Student: What catches my eye on this target is a phenylalanine on a loop, sitting between a leucine and an aspartate. The target is a Lactococcin 972 family bacteriocin from Kroppenstedtia, and the binder is a nanobody. Here are the starting sequences, numbered sequentially along each chain rather than by an antibody scheme.
Target: MSLALALTFASVSSANAASGSVDLTDVAPLKSDAVTPFSENVGGGTWDYGTRLVNFGTQKEVYSNYYHATKNHGSTAQIGTKSNSSCVRPKSTSYASARGGLFDSTRAFWNTSCKP
Starting binder: EVQLVESGGGLVQTGGSLRLSCTASGSISSLNGMGWYRQVPGTQYELVAGIFRSGSIIYEDSVKGRFTISRDNAKNTLYLQMNSLKPEDTGMYYCAGYSGVLQKLSWGQGTQVTVSS

This is the structural model for those sequences.
């Protein structure tokens, strides 16, 4: 008597590479670049991001730096209409930064889905 | 689209005080942020103080402790209280506001502040 085979299908595409973002539009930028204001463990990697004043306070820089030891990974920095991205192989940090107006819409992203 | 009009500038002696006002033609509560910038003619604009929609505030180092930015959303007005004024505070002061919905930065026409020795 054969037992019915219950195949457990791993949900094939539901485990897409992780990604995330944060809205930094309303976050007051740092005046000093001595300390990274935000560092988080996300997606199995380390994500450092933030904003800082540049150009005598007339501009803001957003940065998004993401390290992952085992997966291809990337980061994106967006401010106003500007968007800069990077995608790197494991054991390197993806660096991304962009500059715009102090009050521009501002967002940082990380992912483990990009292909270098 | 938001029109901004500054007032309150003038001539004042060192150690004196002024209060700048910036009245908007529309709601300021929807702006991503507002701020005061200043310029001596022939120089670059510099940020004096900014206030974000969240209420976070930033000041230029030379004015910290002397100037206070505030806003009244009901009156659609941004303020800059300037105390202990110095000759190096002399310049044209501009109100600026940013609408993220319109992706537009609006500037006022400026108000002159002159601090005499």
């Amino acid at each position: 008597m054969s037992l019915a085979l219950a195949l457990t299908f791993a949900s094939v595409s539901s485990a897409n590479a992780a990604s995330g973002s944060v809205d930094l539009t309303d976050v007051a930028p740092l005046k000093s670049d001595a300390v990274t204001p935000f560092s988080e463990n996300v997606g199995g990697g380390t994500w450092d991001y933030g904003t800082r004043l540049v150009n005598f306070g007339t501009q803001k820089e957003v940065y998004s730096n993401y390290y992952h030891a085992t997966k291809n990974h990337g980061s994106t920095a967006q401010i106003g209409t500007k968007s800069n991205s990077s995608c790197v192989r494991p054991k390197s940090t993806s660096y991304a930064s962009a500059r715009g107006g102090l009050f521009d819409s501002t967002r940082a992203f990380w992912n483990t889905s990009c292909k270098p | 689209e938001v029109q901004l009009v500054e007032s309150g500038g003038g001539l004042v002696q060192t150690g004196g005080s002024l209060r700048l006002s910036c009245t908007a033609s529309g709601s300021i509560s929807s702006l991503n942020g507002m701020g005061w910038y200043r310029q001596v003619p022939g120089t670059q604009y510099e940020l004096v103080a900014g206030i974000f929609r969240s209420g976070s505030i930033i000041y230029e180092d030379s004015v910290k402790g002397r100037f206070t930015i505030s806003r009244d959303n009901a009156k659609n007005t941004l303020y800059l209280q300037m105390n202990s004024l110095k000759p190096e505070d002399t310049g044209m002061y501009y109100c600026a506001g940013y609408s993220g919905v319109l992706q537009k930065l609006s500037w006022g026409q400026g108000t002159q502040v002159t601090v005499s020795s």
How does the binder meet that phenylalanine?

Tutor: That is the target's F103. In the starting model, binder F52 and Y98 both pack on it. F52 also reaches the target's D26, A28, P29 and L102, while Y98 also touches D104. Nearby, binder S54 packs on D26, I58 on P29 and L53, and D61 forms a salt bridge with K31. Everything here, structures and outcomes alike, is computed; no experiment has checked any of it. The starting design is our first reference.

Student: Round one combines N32D + I51L + R53Y. Binder N32 packs on the target's T25, while I51 and R53 only graze F103 and D26. I'd welcome your opinion on whether this pushes the affinity of the binder up or down.

Tutor: Down, by a large predicted margin, so the reference stays. The model gives no trustworthy pose for the mutant, so its new contacts can't be read. N32D may suffer from placing a negative charge near the target's acidic D26, but three mutations came together and none can be blamed alone.

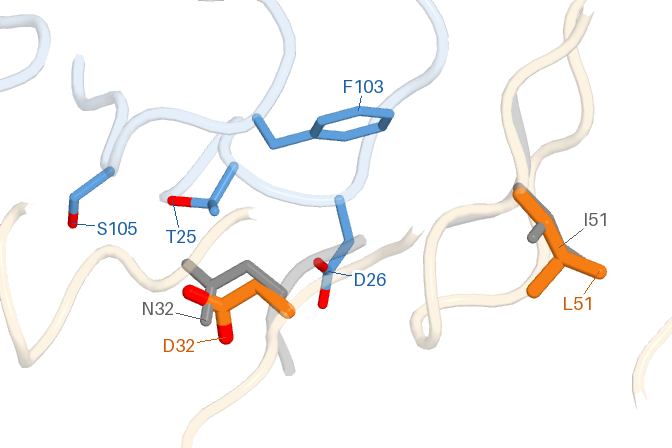
N32D and I51L laid onto the reference pose near target T25, D26, F103 and S105, with old side chains gray, new ones orange and target residues blue. Throughout, dashed lines are the polar contacts of just the one model drawn; a bond that most other predictions lack is treated as absent in the text.

Student: Next is N32K + G33V + G35W. N32 still packs on T25, and the two glycines sit at the edge of F103. Should I prioritize this one when choosing which binders to make?

Tutor: No, deprioritize it; predicted binding falls a long way, and the reference is unchanged. Again no reliable pose emerges. Two glycines gain side chains here, one of them very large, so crowding near F103 is a reasonable inference. The round can't say which mutation matters most.

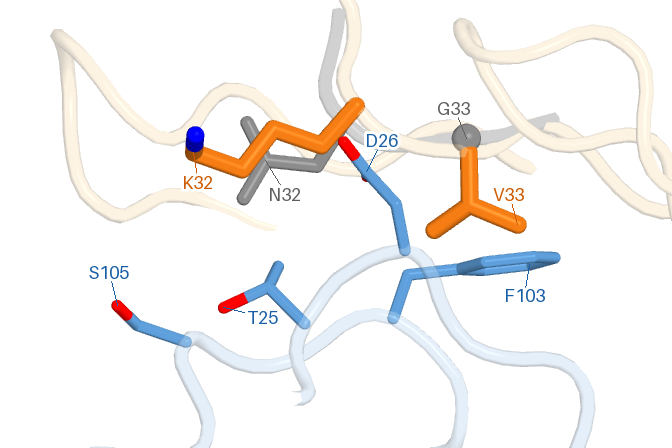
N32K and G33V laid onto the reference pose, with target T25, D26, F103 and S105.

Student: Now a single mutation, Q103G, in the binder's CDR3. Q103 has only a marginal contact with the target's T81. Does it make this binder a better binder?

Tutor: No, a worse one by prediction, though the drop is plain rather than large. The reference keeps Q103. The mutant's pose is too uncertain to interpret, and such a slight original contact doesn't explain the loss.

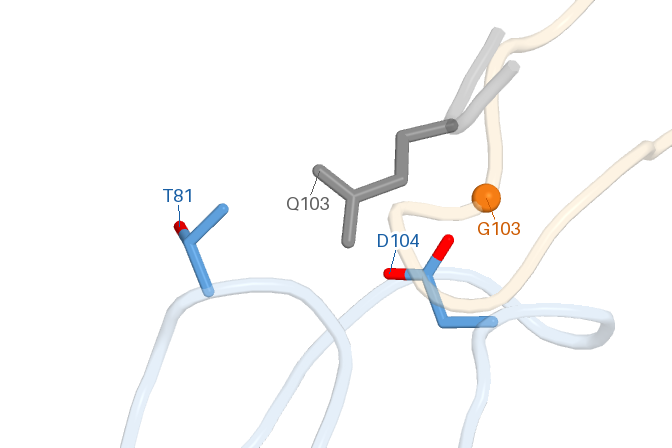
Q103G laid onto the reference pose, with target T81 and D104.

Student: F52Q + S56G goes to the heart of the site. F52 packs on D26, A28, P29, L102 and F103, and S56 brushes D26 and A28. Which direction does the affinity for the target move?

Tutor: Downward, and far, in the predictions; the reference stays. No dependable pose is found. Glutamine swaps a greasy aromatic ring for a polar chain, which probably suits F103 and its neighbors poorly. S56G came along too, so its share is unknown.

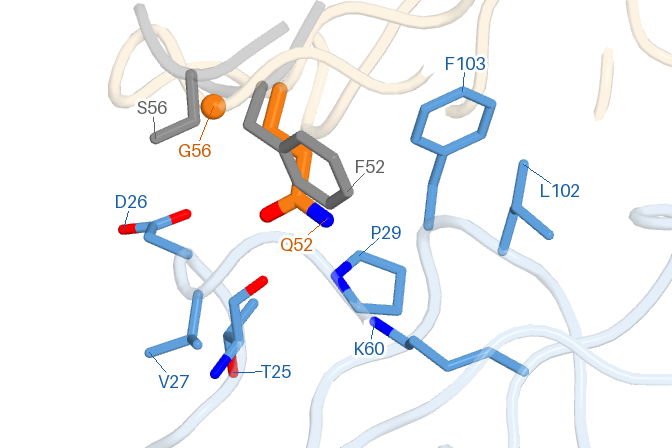
F52Q and S56G, with target T25, D26, V27, P29, K60, L102 and F103.

Student: Then N32Y + F52K. N32 packs on T25, and F52 has the same broad set of contacts. Does this pair hurt the binder's binding?

Tutor: Yes, it is predicted to hurt binding badly, so neither mutation is carried forward. The placement of the mutant is unclear. Lysine at 52 loses the ring and adds a charge that is costly to bury against greasy residues, a likely problem, though N32Y could contribute as well.

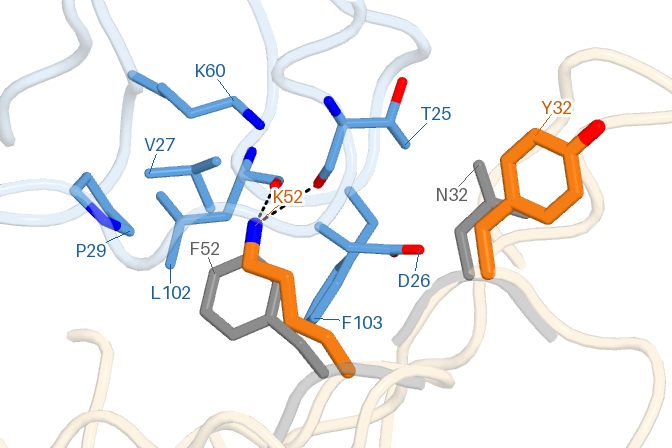
N32Y and F52K, with target T25, D26, V27, P29, K60, L102 and F103.

Student: What about F52H alone? Histidine is at least a ring. Would you say it pushes the affinity up or down?

Tutor: Down again, and the predicted loss is large. The reference keeps F52. With no other mutation present, this result belongs to position 52. The model can't place the mutant confidently, but histidine's ring is smaller and more polar than phenylalanine's, so a ring alone doesn't seem to be enough.

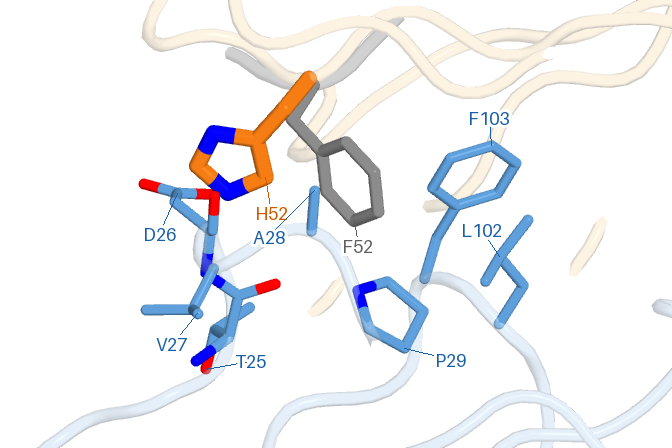
F52H laid onto the reference pose, with target T25, D26, V27, A28, P29, L102 and F103.

Student: The next round is G35Q + I58W. G35 lies near F103 with little contact, and I58 packs on P29 and L53. Should I prioritize it?

Tutor: No; predicted binding drops steeply, and the reference stands. Without a credible pose there are no new contacts to compare. Tryptophan is greasy like isoleucine but much bulkier, so it may not fit beside P29. G35Q also adds bulk, and the two effects can't be separated.

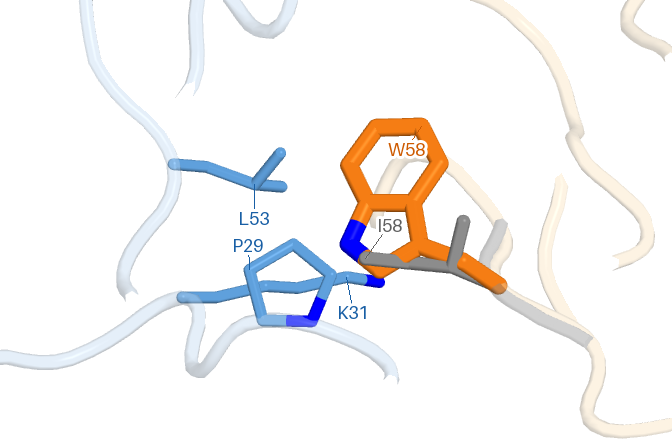
I58W laid onto the reference pose, with target P29, K31 and L53.

Student: G33V now comes by itself. G33 just grazes F103. Does it make a better binder?

Tutor: No, a much worse one, according to the model, and G33 stays in the reference. The mutant's pose is unreliable, but the test is clean. Glycine has no side chain, so valine probably adds bulk where F103 leaves little room.

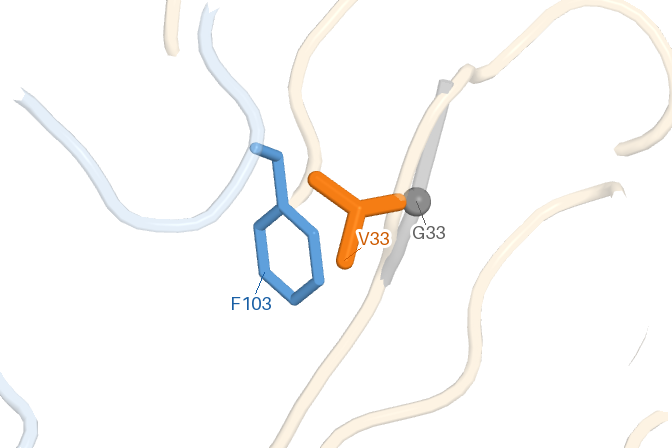
G33V laid onto the reference pose, with target F103.

Student: S54E + Y98D adds two acids. S54 packs on D26, while Y98 packs on F103 and D104. Which way does the affinity move?

Tutor: Downward, with a plain predicted loss, so the reference is kept. The mutant's contacts can't be trusted. Glutamate at 54 would put a negative charge beside the negative D26, a plausible cost, but Y98D changed at the same time and may share the blame.

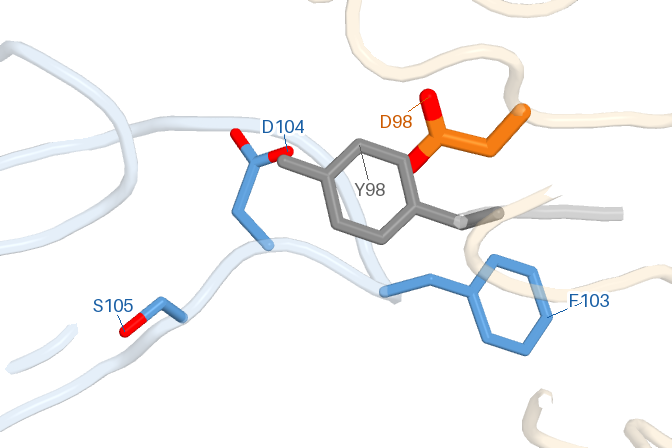
Y98D, with target F103, D104 and S105.

Student: R53K keeps the positive charge. R53 makes only a faint contact with D26. Does the mutation hurt binding?

Tutor: No, it is predicted to help, and plainly. R53K joins the reference. K53 itself has no lasting contact with the target, so the gain isn't explained directly. Elsewhere, N32 now packs on F103, and the Y37 side chain packs on G57 and hydrogen-bonds to its backbone. In exchange, Q44 loses its hydrogen bond to N55, L47 its packing on G57, and F52 its contact with A28.

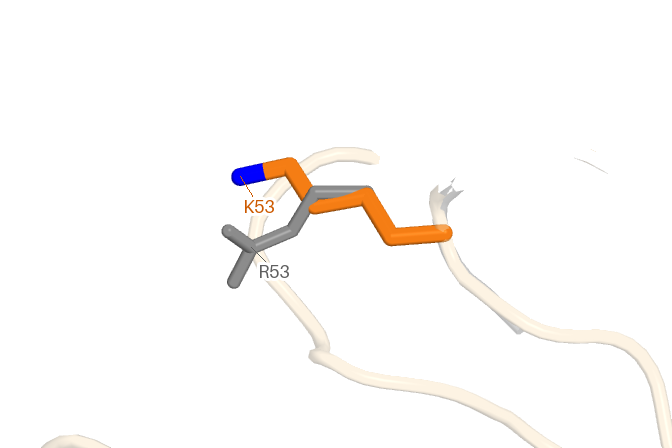
R53K, with the old binder laid onto the new pose and no target residue close enough to be drawn.

Student: On that new reference, the next round is G33V + G35S + S54D. The glycines still skirt F103, and S54 now hydrogen-bonds to D26. Does the affinity go up or down, in your opinion?

Tutor: Down, and the predicted fall is large, so the R53K design remains the reference. The model offers no firm pose. G33V was already harmful alone in the earlier background, so its added bulk may account for much of this. S54D also sets acid against acid at D26, but its effect isn't isolated.

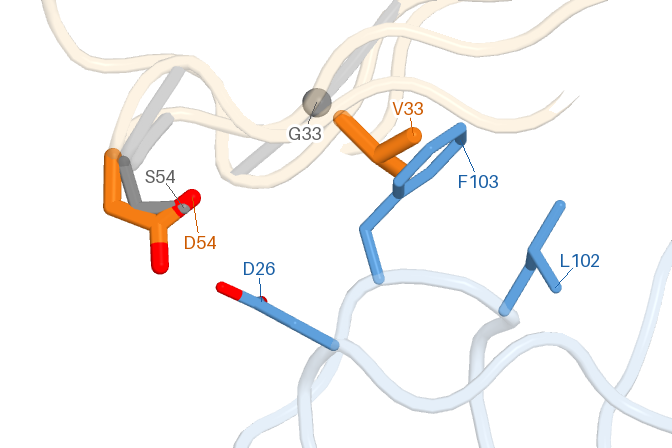
G33V and S54D laid onto the reference pose, with target D26, L102 and F103.

Student: F52I keeps position 52 greasy but drops the ring. F52 currently packs on D26 and F103. Is this one to prioritize?

Tutor: No, leave it aside; binding is predicted to fall sharply, and F52 stays. The mutant has no convincing pose. Isoleucine is hydrophobic, so greasiness alone appears insufficient; the flat aromatic surface against F103 is probably what is missed.

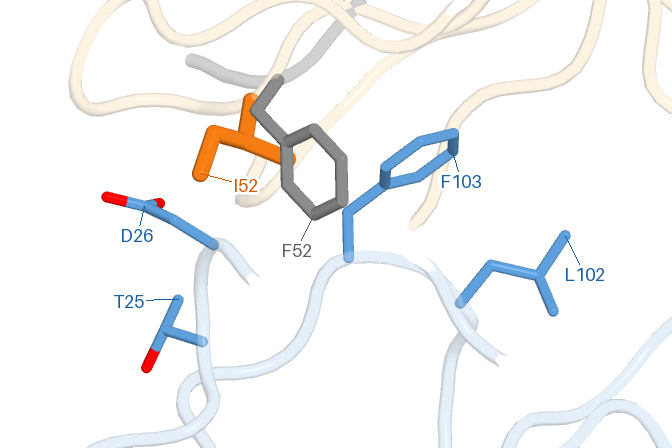
F52I, with target T25, D26, L102 and F103.

Student: Now I57L + Y98E + Q103G. I57 has no steady contact with the target. Y98 packs on G101, F103 and D104 and hydrogen-bonds to D104, and Q103 hydrogen-bonds to T81. Does this trio make a better binder?

Tutor: Yes, it does, by a plain predicted margin, and all three mutations enter the reference. The E98 side chain hydrogen-bonds to the backbone of L102, F103 and D104 and still packs on G101 and F103. Those bonds may outweigh having its negative charge close to D104. L57 still has no steady contact, and G103 only skims G101 and D104. Q103G was harmful alone in the starting background, so its role here is unclear, and the gain belongs to the set.

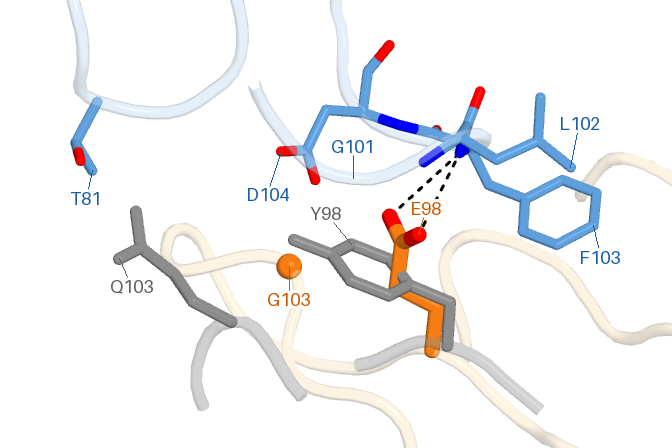
Y98E and Q103G, with target T81, G101, L102, F103 and D104.

Student: I58L + L102T follows. Binder I58 packs on P29, and binder L102, not to be confused with the target's L102, slightly touches D104. Which direction does the affinity take?

Tutor: Upward, again by a plain predicted margin, and both mutations are carried forward. L58 now packs on the target's A28, P29 and L102. Binder T102 has no steady contact, while N32 gains packing on D104. Leucine's wider greasy contact is a likely contributor, though L102T hasn't been tested separately.

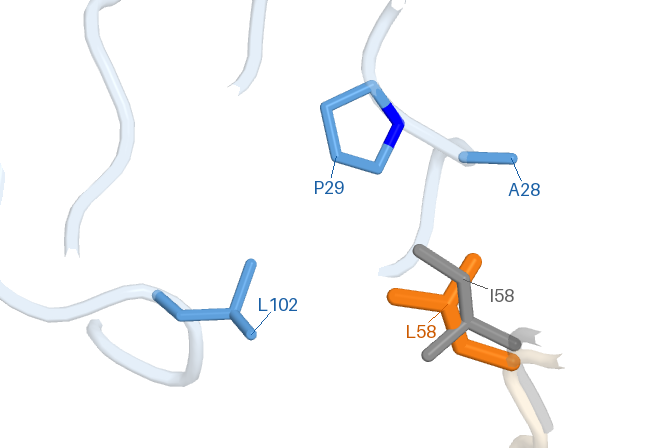
I58L, with target A28, P29 and L102.

Student: G33D puts an acid on the glycine that sits by F103. Does it hurt binding?

Tutor: Yes, it is predicted to hurt binding severely, so the reference keeps G33. No sound pose is available. Valine and aspartate differ in polarity but both add a side chain, and both fail alone here, so lack of space is the simplest inference.

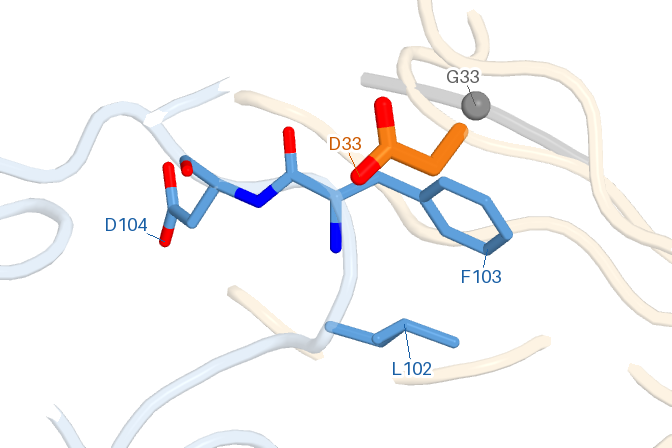
G33D laid onto the reference pose, with target L102, F103 and D104.

Student: F52Y + E98Y brings in two tyrosines. F52 packs on D26 and F103. E98 packs on G101 and F103, with its side chain bonded to the backbone of L102, F103 and D104. Up or down?

Tutor: Down, with a large predicted loss; the reference keeps F52 and E98. Y52 holds the same contacts as F52. Y98 packs on G101, F103 and D104 and hydrogen-bonds to D104, but E98's backbone bonds are gone, and N32 loses its hydrogen bond to and packing on D104. Those lost polar contacts are a likely cause, though the two mutations aren't separated.

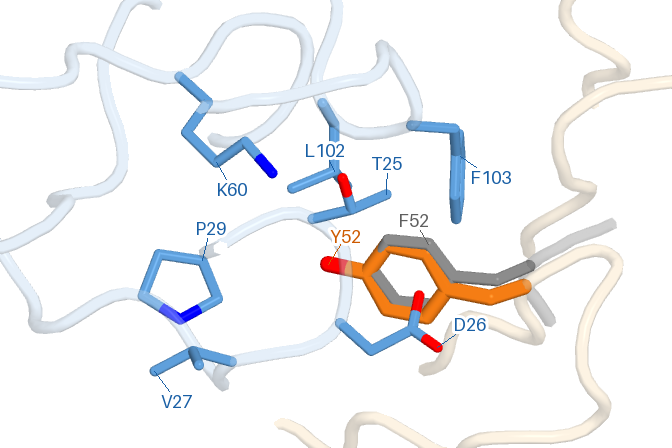
F52Y, with target T25, D26, V27, P29, K60, L102 and F103.

Student: G33M + E98Q + L105E changes three places. G33 borders F103, E98 has the contacts just described, and L105 packs on T58. Is it worth prioritizing?

Tutor: No; predicted binding falls heavily, and nothing is carried forward. The mutant's pose is too doubtful to read. G33M alone might be enough to spoil the fit, since both smaller side chains tried there failed alone. E98Q and L105E can't be judged from this round.

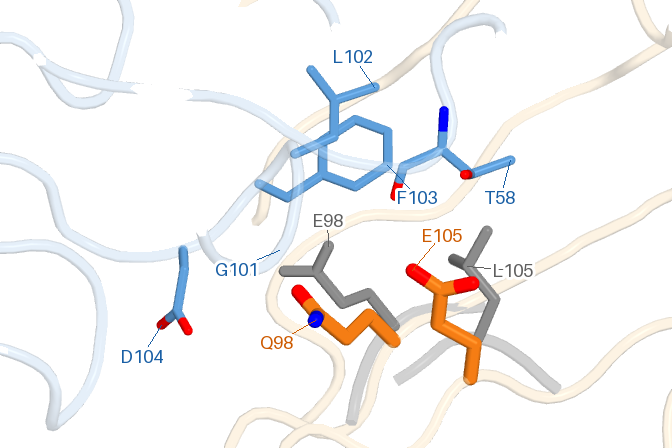
E98Q and L105E laid onto the reference pose, with target T58, G101, L102, F103 and D104.

Student: F52M is another greasy replacement for the residue packed on D26 and F103. Does it improve the binder?

Tutor: No, it makes a far worse one in the predictions, and F52 remains. M52 packs on T25 and F103, but the whole pose shifts. Binder E46 gains a salt bridge with K31 and Y37 gains packing on L102, while Y37 loses G57 and T58 and N32 loses its packing on D104. Methionine is greasy but not aromatic, which probably makes it a poor stand-in.

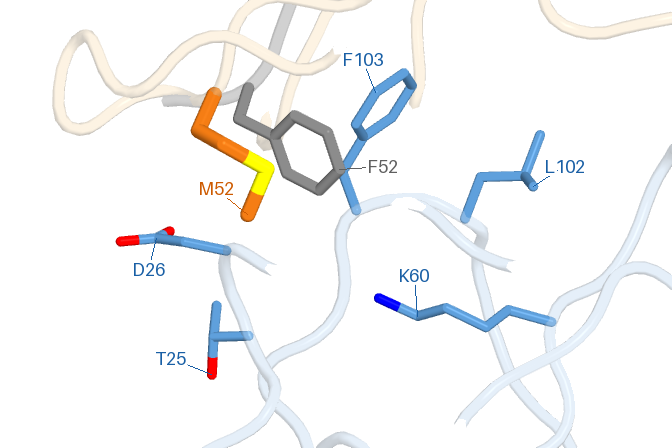
F52M, with target T25, D26, K60, L102 and F103.

Student: N32Q keeps the amide and lengthens the arm. N32 packs on F103 and D104 and hydrogen-bonds to D104. Where does the affinity go?

Tutor: Downward, by a plain predicted amount, so the reference keeps N32. Q32 still packs on F103 but loses both contacts with D104. L47 gains packing on L53, evidently without making up for it. The longer side chain seems to suit D104 less well.

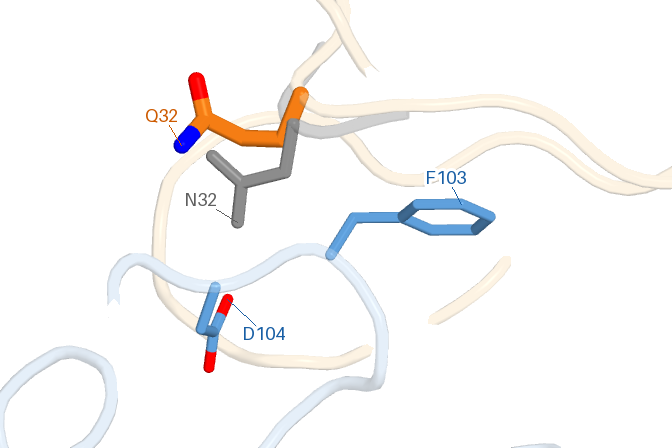
N32Q, with target F103 and D104.

Student: So which design comes out on top, and what does it carry?

Tutor: The reference from the I58L + L102T round. It carries R53K, I57L, I58L, Y98E, L102T and Q103G, and it is predicted to bind far better than the start.
Final binder: EVQLVESGGGLVQTGGSLRLSCTASGSISSLNGMGWYRQVPGTQYELVAGIFKSGSLLYEDSVKGRFTISRDNAKNTLYLQMNSLKPEDTGMYYCAGESGVTGKLSWGQGTQVTVSS

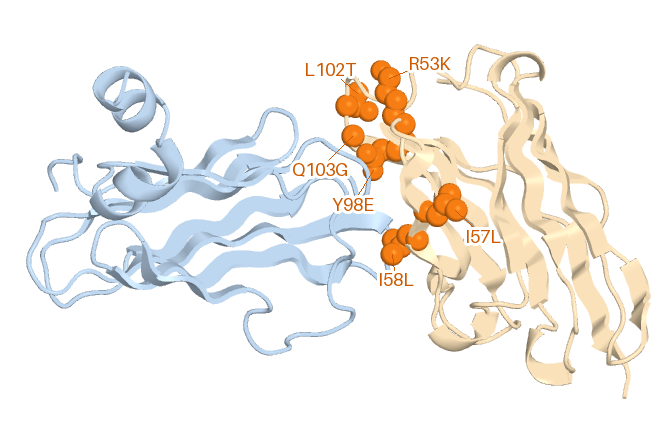
The whole final complex, with the target pale blue, the binder pale orange and the side chains that differ from the start shown as orange spheres.

Student: What does this target want from a binder, then?

Tutor: The predictions favor building around the target's F103. Position 52 wants phenylalanine: histidine, isoleucine and methionine each fail alone, and glutamine, lysine and tyrosine fail in combinations. Position 33 wants glycine, since valine and aspartate each fail alone. Keeping glycine at 35 also looks prudent, though its replacements always came with other mutations.

Around that core, position 32 favors asparagine, which reaches both F103 and D104; even glutamine loses ground. Position 98 favors glutamate, whose side chain can bond to the loop's backbone, but the evidence comes from combined mutations. Aspartate, glutamine and a return to tyrosine all sat in losing sets. Position 58 seems to want a medium-sized greasy residue, with leucine covering A28, P29 and L102; tryptophan lost, but in company.

At 54, a small polar serine meets D26, and acids there appear only in losing pairs or trios. Lysine at 53 is favored over arginine, though its contacts don't show why. Glycine at 103 depends on context: it lost alone in the starting background and won within a later set. K31 is met by an acid, E60 in the final model, but no mutation tested that contact. So the predictions advise against bulk at 33, against losing the ring at 52, and, more tentatively, against new acids beside D26.